The target is an SRPBCC domain-containing protein from Bacteroidota.

Target sequence: MKNFDWTSFTKRIAIKSSLPEIYEAWTVAANLEKWFLERVVFQVNDNLIEHTEPAKEGITYNWYWYLEATPMNGEILSANGKDFFQFTFEGSSLVDVKLSTLDEYVIVELRHYNIPQDDNSKQHIRLGCSNGWAFYLHNLKSVYEGGIDLRNKDPKLGVMINN

Starting nanobody, numbered sequentially like the target: QVQLQESGGGLVQAGGSLRLSCAKSGRTFRVHYMGWFRQAPGKEREFVAAISLLFGFTNYADSVKGRFTILRDKGMNTAYLQMNSLEPEDTAVYYCAAGGRFFFTEERVAFWGQGTQVTVSS

Predicted complex (target, then binder):
Amino acid sequence: MKNFDWTSFTKRIAIKSSLPEIYEAWTVAANLEKWFLERVVFQVNDNLIEHTEPAKEGITYNWYWYLEATPMNGEILSANGKDFFQFTFEGSSLVDVKLSTLDEYVIVELRHYNIPQDDNSKQHIRLGCSNGWAFYLHNLKSVYEGGIDLRNKDPKLGVMINN
Amino acid sequence: QVQLQESGGGLVQAGGSLRLSCAKSGRTFRVHYMGWFRQAPGKEREFVAAISLLFGFTNYADSVKGRFTILRDKGMNTAYLQMNSLEPEDTAVYYCAAGGRFFFTEERVAFWGQGTQVTVSS
Repeated sequence: MKNFDWTSFTKRIAIKSSLPEIYEAWTVAANLEKWFLERVVFQVNDNLIEHTEPAKEGITYNWYWYLEATPMNGEILSANGKDFFQFTFEGSSLVDVKLSTLDEYVIVELRHYNIPQDDNSKQHIRLGCSNGWAFYLHNLKSVYEGGIDLRNKDPKLGVMINN
Repeated sequence: QVQLQESGGGLVQAGGSLRLSCAKSGRTFRVHYMGWFRQAPGKEREFVAAISLLFGFTNYADSVKGRFTILRDKGMNTAYLQMNSLEPEDTAVYYCAAGGRFFFTEERVAFWGQGTQVTVSS
């Protein structure tokens, strides 16, 4: 029996779409706002990136979720224009998004890794972000296959898994 | 706007117990974590305990492990800090704190209570 890996996890989901469309779902601020975020700010040297332009290596981000008081801030570490996107998430831990195709599907493989092993990071990042990415990848599939946006935007509801 | 209201502080002899309560109100922003920080005279504010409102995960400073327990109510609007085996070094102003979905540290705290005094006499 193998020990549980507290430092990384991988998620995979198949989406009926094209590779360019899913790449831009992750890299274009206007598209991220359709499934993942309420508001996206990308910038380089204090200059804002156009809302419809793909993010590139070396830019910083401020990511705002619905009904959250503070953004997450981080950096885009790699963006190859095609099938790979890497960014910081939850401080120094890393997320790789790798895209491939299988017939009519784009396969999204998300790896979140370099997670610190203190108890707070295990609970908040390894377990908490694992649940969060599972939801958001399902929402990506719903939105891009012609379904509905599953996010909870109602301030009257408490904390839900679809926040 | 989210507001936090602490109660339950006071004076207690060493070895005694107190329970702090913190009630949150307001619905403008979601609160994923609630917890406590404390500040002794002349010291920096330090983390005490936090609880994930949705998942129930708890985290404690080493100095309070085994003596303090953080709990939440079913409605996810109130956190409690049960403080047992209190020591004079626990004397501080205790601040309720609340934050978003991300790492619960002082820098990530979105909302603070006004604080309640806990005094542990020898």

All structures and outcomes here come from computation, and no affinity has been measured.

## Variant 1

The binder's F103, in CDR3, rests against target N120 and H124, while F104 makes no lasting contact. True or false: with F103Q and F104V, predicted binding is weaker than at the start?

False; it is tighter, and this variant becomes the running best. Q103 hydrogen-bonds to target S121 and meets I125. V104 lies against target H124, which binder Y33 no longer contacts, and its backbone bonds to N120. Smaller side chains, one of them polar, may fit this largely polar helix better than two rings.

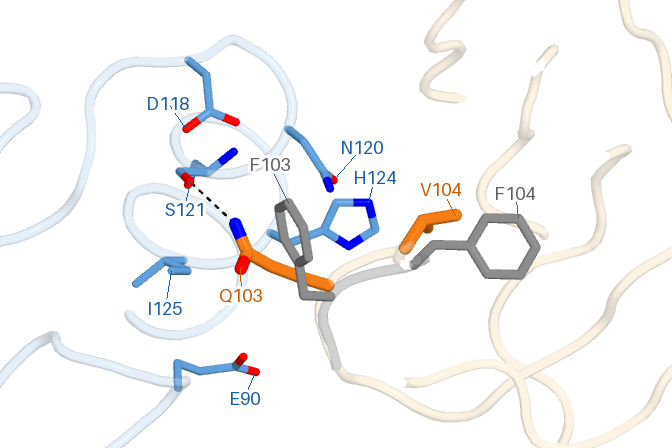
F103Q and F104V near target N120, S121, H124 and I125, with old side chains gray, new ones orange and target residues blue. Only one of the repeated predictions is pictured each time, with dashes for its possible hydrogen bonds; the text counts only contacts that most of the models share.

## Variant 2

Binder F29, in CDR1, covers the target's L67–A69 loop, while Q103 and V104 hold target N120, S121, H124 and I125. What do F29L, Q103Y and V104F do to the interaction?

They are predicted to loosen it greatly. No reliable complex emerges, so new contacts are unknown. Returning rings to 103 and 104 may crowd the helix, though F29L could also contribute.

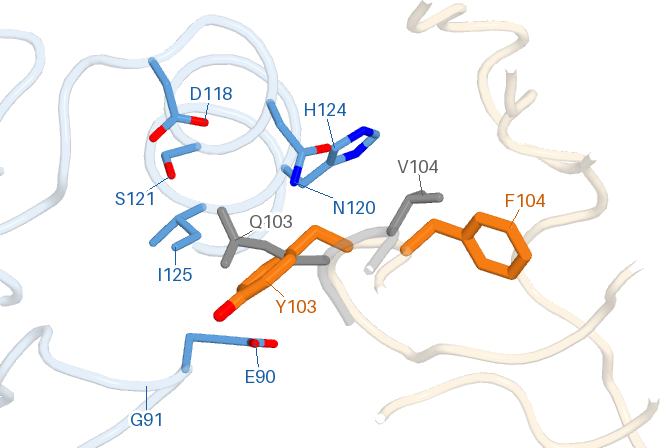
Q103Y and V104F near target N120, S121, H124 and I125.

## Variant 3

Binder F29 lies along target L67–A69, and G100 in CDR3 grazes target E68. With budget only for improvements, does a variant with F29Y and G100A qualify?

It doesn't; predicted binding falls sharply, and the binder cannot be placed with confidence. The additions are just a hydroxyl and a methyl, so space may be tight, or the loop may need glycine's flexibility.

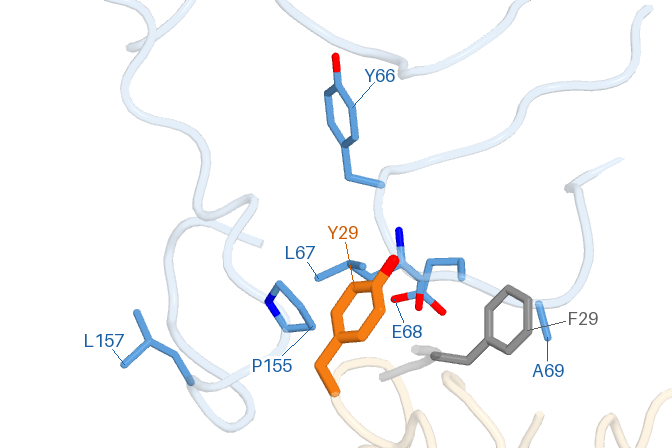
F29Y laid onto the earlier design's pose, beside target L67, E68 and A69.

## Variant 4

In the binder's CDR2, F55 brushes target N131, and N59 brushes D119, N120 and Q123. Binder F102 sits against target W65, M72 and E90. Do F55W, N59S and F102G give tighter binding than the running best?

Yes, far tighter in the prediction, and all three carry forward. W55 spans target N131 and I161, while S59 nestles against D119 and Q123 and hydrogen-bonds to H124. G102 gives up the ring's contacts, yet binder F47 and L54 gain target N120 and I161. Less bulk at 59 and 102 may let the binder seat better, though no single replacement can take the credit.

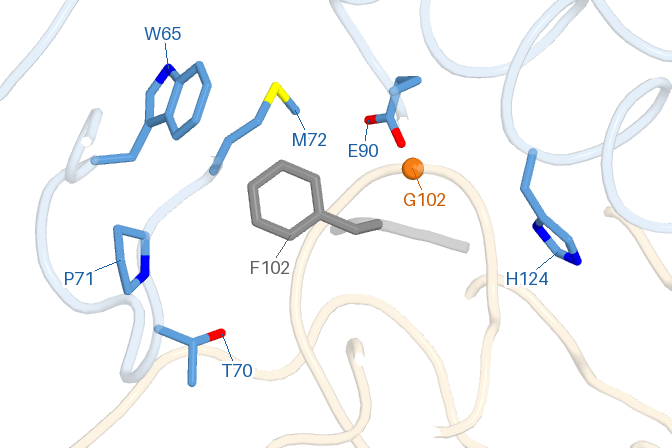
F102G near target W65, M72, E90 and H124.

## Variant 5

Binder H32, in CDR1, hydrogen-bonds to target E68 and touches V159, while S59 bonds to target H124. Are H32K and S59H a good or bad idea for binding?

A bad one; predicted affinity drops steeply. Despite its positive charge, K32 leaves target E68 and bonds to N163. H59 touches target N120 and H124 without serine's hydrogen bond, and binder F47 and Y60 lose their hold on N120 and D119. The larger residue may push this edge away.

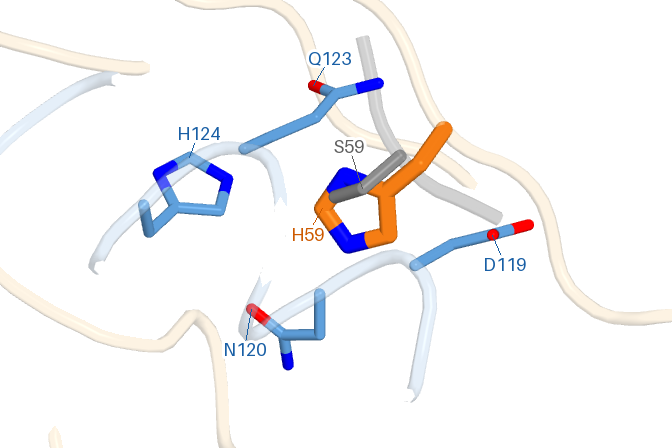
S59H beside target D119, N120, Q123 and H124.

## Variant 6

Binder F29 covers target L67–A69, R30 touches V159 and bonds to the backbones of L67, N152 and D154, and L54 contacts V159–I161. Do F29L, R30D and L54T bring about stronger binding?

No, modelled binding weakens greatly. L29 leaves its loop, D30 holds only target L67 and N163, and T54 keeps only V159. Aspartate lacks arginine's reach and cannot donate side-chain hydrogen bonds to backbone carbonyls, which probably compounds the lost hydrophobic contact.

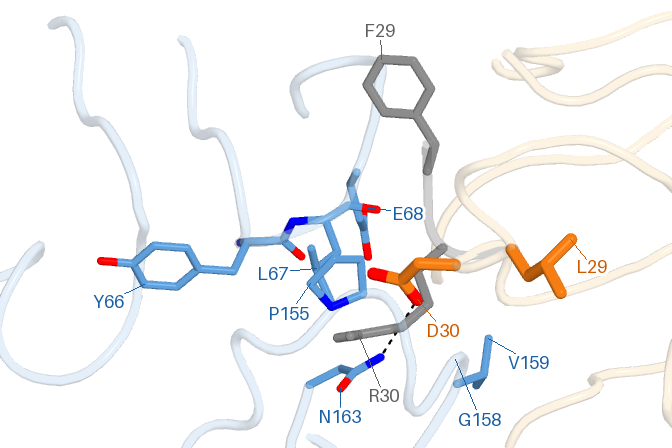
R30D and F29L near target L67, E68, V159 and N163.

## Variant 7

Binder H32 bonds to target E68, and S59 to H124. R101, in CDR3, leans on target W65, forms a salt bridge with E68 and bonds to the N163 backbone. True or false: H32I, S59H and R101W weaken predicted binding?

True, and by a wide margin. I32 only skims target V159, W101 moves to F89, and H59 bonds to Q123 instead of H124. Binder R30 picks up target E68 but abandons N152 and D154. Replacing both polar partners of E68 with hydrophobic residues likely disrupts this network.

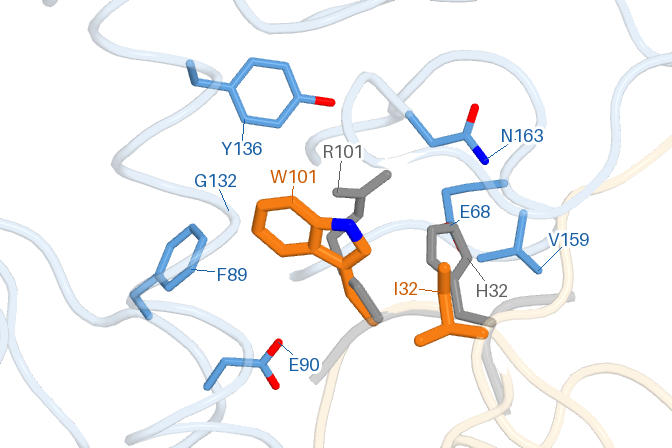
R101W and H32I near target E68, F89, V159 and N163.

## Variant 8

Binder F29 contacts target L67–A69, W55 spans N131 and I161, and S59 sits by D119, Q123 and H124. What becomes of the interaction with F29M, W55F and S59D?

It is computed to loosen considerably. M29 keeps the same partners, but the smaller F55 loses target I161. D59 bonds to target N120 yet puts a negative charge beside D119. Repulsion may explain why binder Y60 loses its backbone bond there.

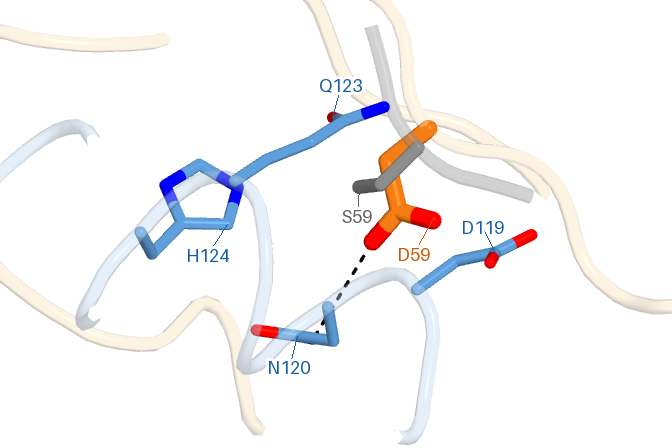
S59D beside target D119, N120, Q123 and H124.

## Variant 9

Binder F57, in CDR2, rests on target Q123 and L127. G100 lightly touches target E68, and G102 skims E90 and H124. If only improvements are worth making, do F57I, G100K and G102P qualify?

They don't; expected binding is much lower, with no trustworthy docking. Losing both glycines could distort CDR3, particularly as proline restricts the backbone, but this remains a guess.

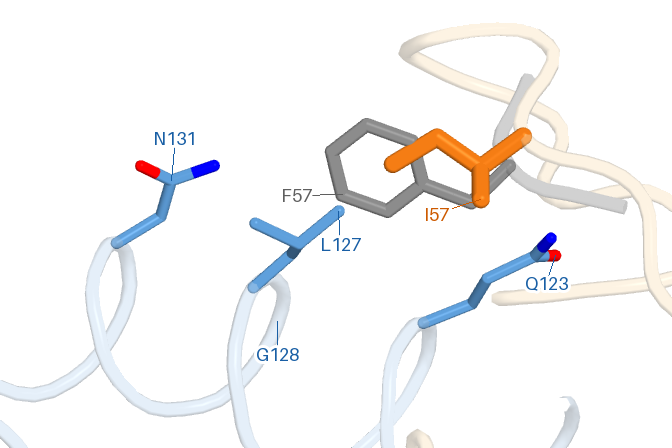
F57I near target Q123, L127, G128 and N131.

## Variant 10

Binder G102 grazes target E90 and H124, while Q103 bonds to S121, touches I125 and holds E90 through its backbone. With G102F and Q103T, does the binder grip more tightly than the running best?

No; predicted binding is much weaker. F102 regains target W65, M72 and E90, and T103 bonds to E90 but not S121. Meanwhile, binder H32, F47 and S59 lose close contact with target E68, N120 and Q123, respectively. Local gains seem to cost fit elsewhere.

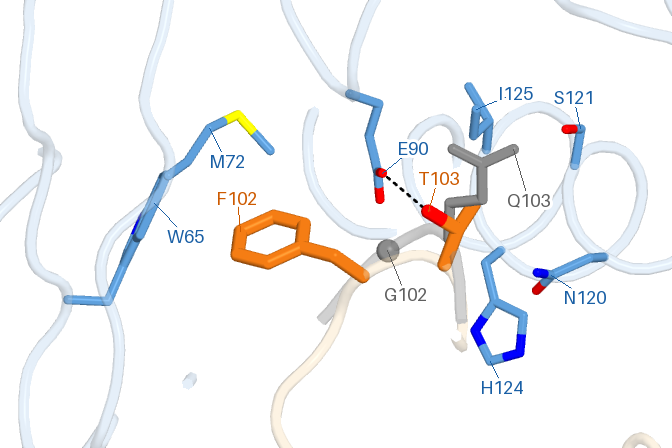
Q103T and G102F near target W65, M72, E90, S121 and H124.

## Variant 11

Binder F57 covers target Q123 and L127, and R101 engages W65, E68 and N163. Good idea or bad: F57P with R101K?

Bad, since computed affinity falls a long way. P57 hardly reaches target Q123, and binder W55 loses I161. K101 retains target W65 and N163 but not the E68 salt bridge, suggesting that positive charge needs arginine's reach and shape here.

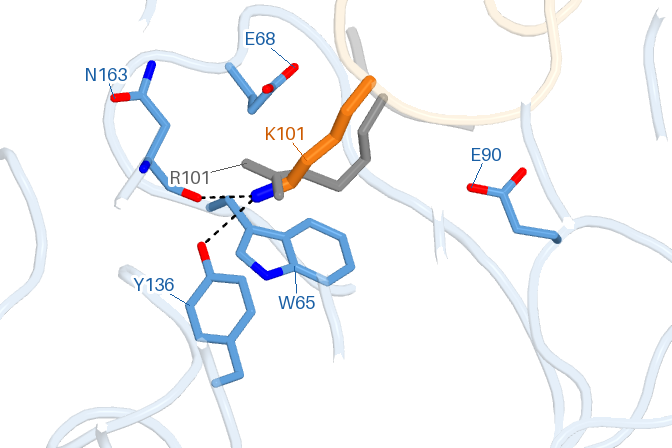
R101K near target W65, E68 and N163.

## Variant 12

Binder T58 brushes target D119 and Q123, while R101 and R108 form salt bridges with target E68 and E90, respectively. Does combining T58S, R101W and R108D strengthen binding?

No, it weakens severely in the model, leaving no dependable arrangement. Neither salt bridge can survive these replacements, and D108 could repel target E90, so lost charge pairing is a plausible cause.

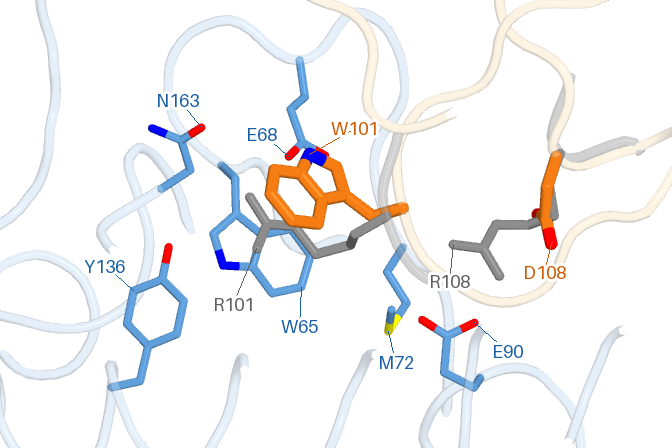
R101W and R108D laid onto the earlier design's pose, near target E68 and E90.

## Variant 13

Binder S52 lightly touches target H124, L53 grazes V159, and G102 skims E90 and H124. True or false: S52T, L53P and G102S lower predicted affinity?

True, and steeply; the binder's position becomes uncertain. Such faint contacts don't explain the loss, though proline or the loss of glycine may reshape a loop.

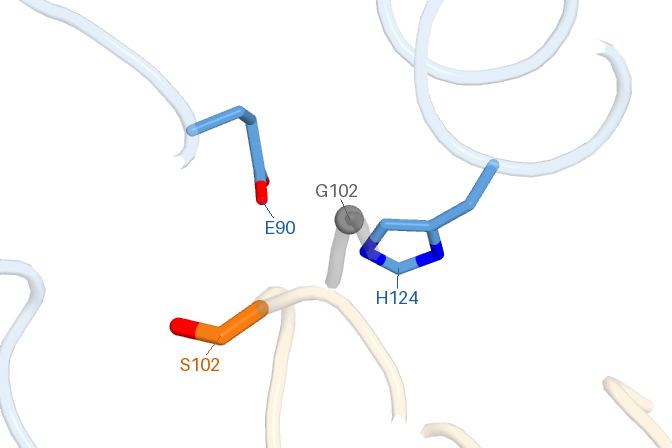
G102S beside target E90 and H124.

## Variant 14

Binder Y33 has no persistent target contact, S52 grazes target H124, and L54 lies against V159–I161. How do Y33T, S52D and L54V affect the interaction?

They are predicted to tighten it, giving a new running best. T33 remains out of contact, D52 still grazes target H124, and V54 keeps V159 and I161. Binder H32 shifts from target V159 to N163. These modest changes don't clearly account for the gain.

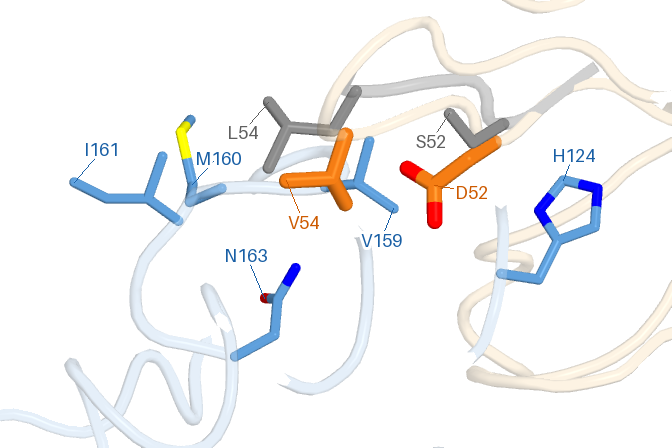
L54V and S52D near target H124, V159, M160 and I161.

## Variant 15

Binder D52 skims target H124. R101 engages target W65, E68, N163 and now Y136, while V104 holds N120 and H124. On a budget reserved for better binders, do D52E, R101M and V104H qualify?

They don't; predicted binding drops heavily, and no convincing complex forms. Methionine cannot replace arginine's salt bridge, and histidine may be too bulky at 104.

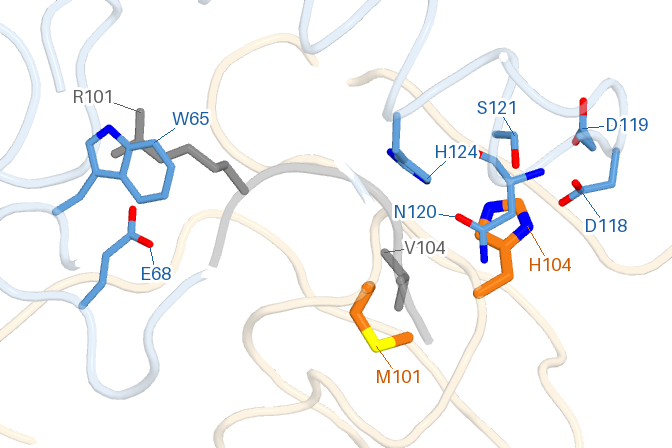
R101M and V104H laid onto the earlier design's pose, near target W65, E68, N120 and H124.

## The resulting design

Variant 14 is the overall best, with a confidently modelled interface and predicted binding far above the start. It carries Y33T, S52D, L54V, F55W, N59S, F102G, F103Q and F104V.

Final sequence: QVQLQESGGGLVQAGGSLRLSCAKSGRTFRVHTMGWFRQAPGKEREFVAAIDLVWGFTSYADSVKGRFTILRDKGMNTAYLQMNSLEPEDTAVYYCAAGGRGQVTEERVAFWGQGTQVTVSS

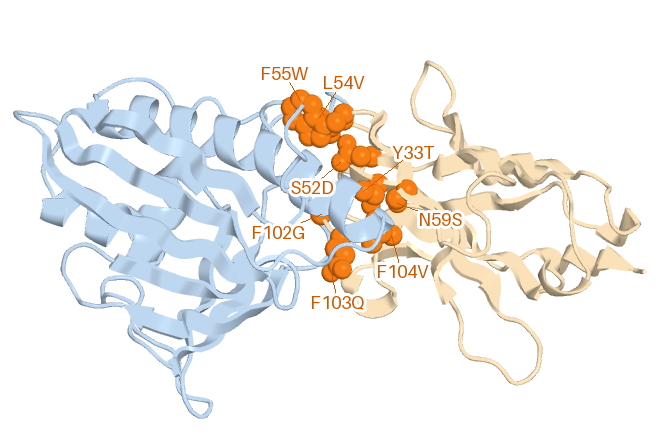
The final complex, with the target pale blue, the binder pale orange and side chains that differ from the start as orange spheres.

## What the target wants

Because replacements came in groups, individual preferences are inferences. The predictions favor binder R101 and H32 at target E68, R108 at E90, and R30 reaching L67, N152 and N163. They also favor hydrophobic cover: binder F29 on target L67–A69, V54 and W55 around V159 and I161, and F57 on Q123 and L127.

Along the target's D119–I125 stretch, they favor a small, neutral S59, a polar Q103 and a compact V104, supported by the binder's framework residues F47, Y60 and K65, the last pairing with target D119. Glycines at binder positions 100 and 102 appear worth keeping. The predictions discourage replacing the contacting arginines, adding bulk or negative charge at 59, restoring rings at 102–104, and introducing prolines into the binding loops.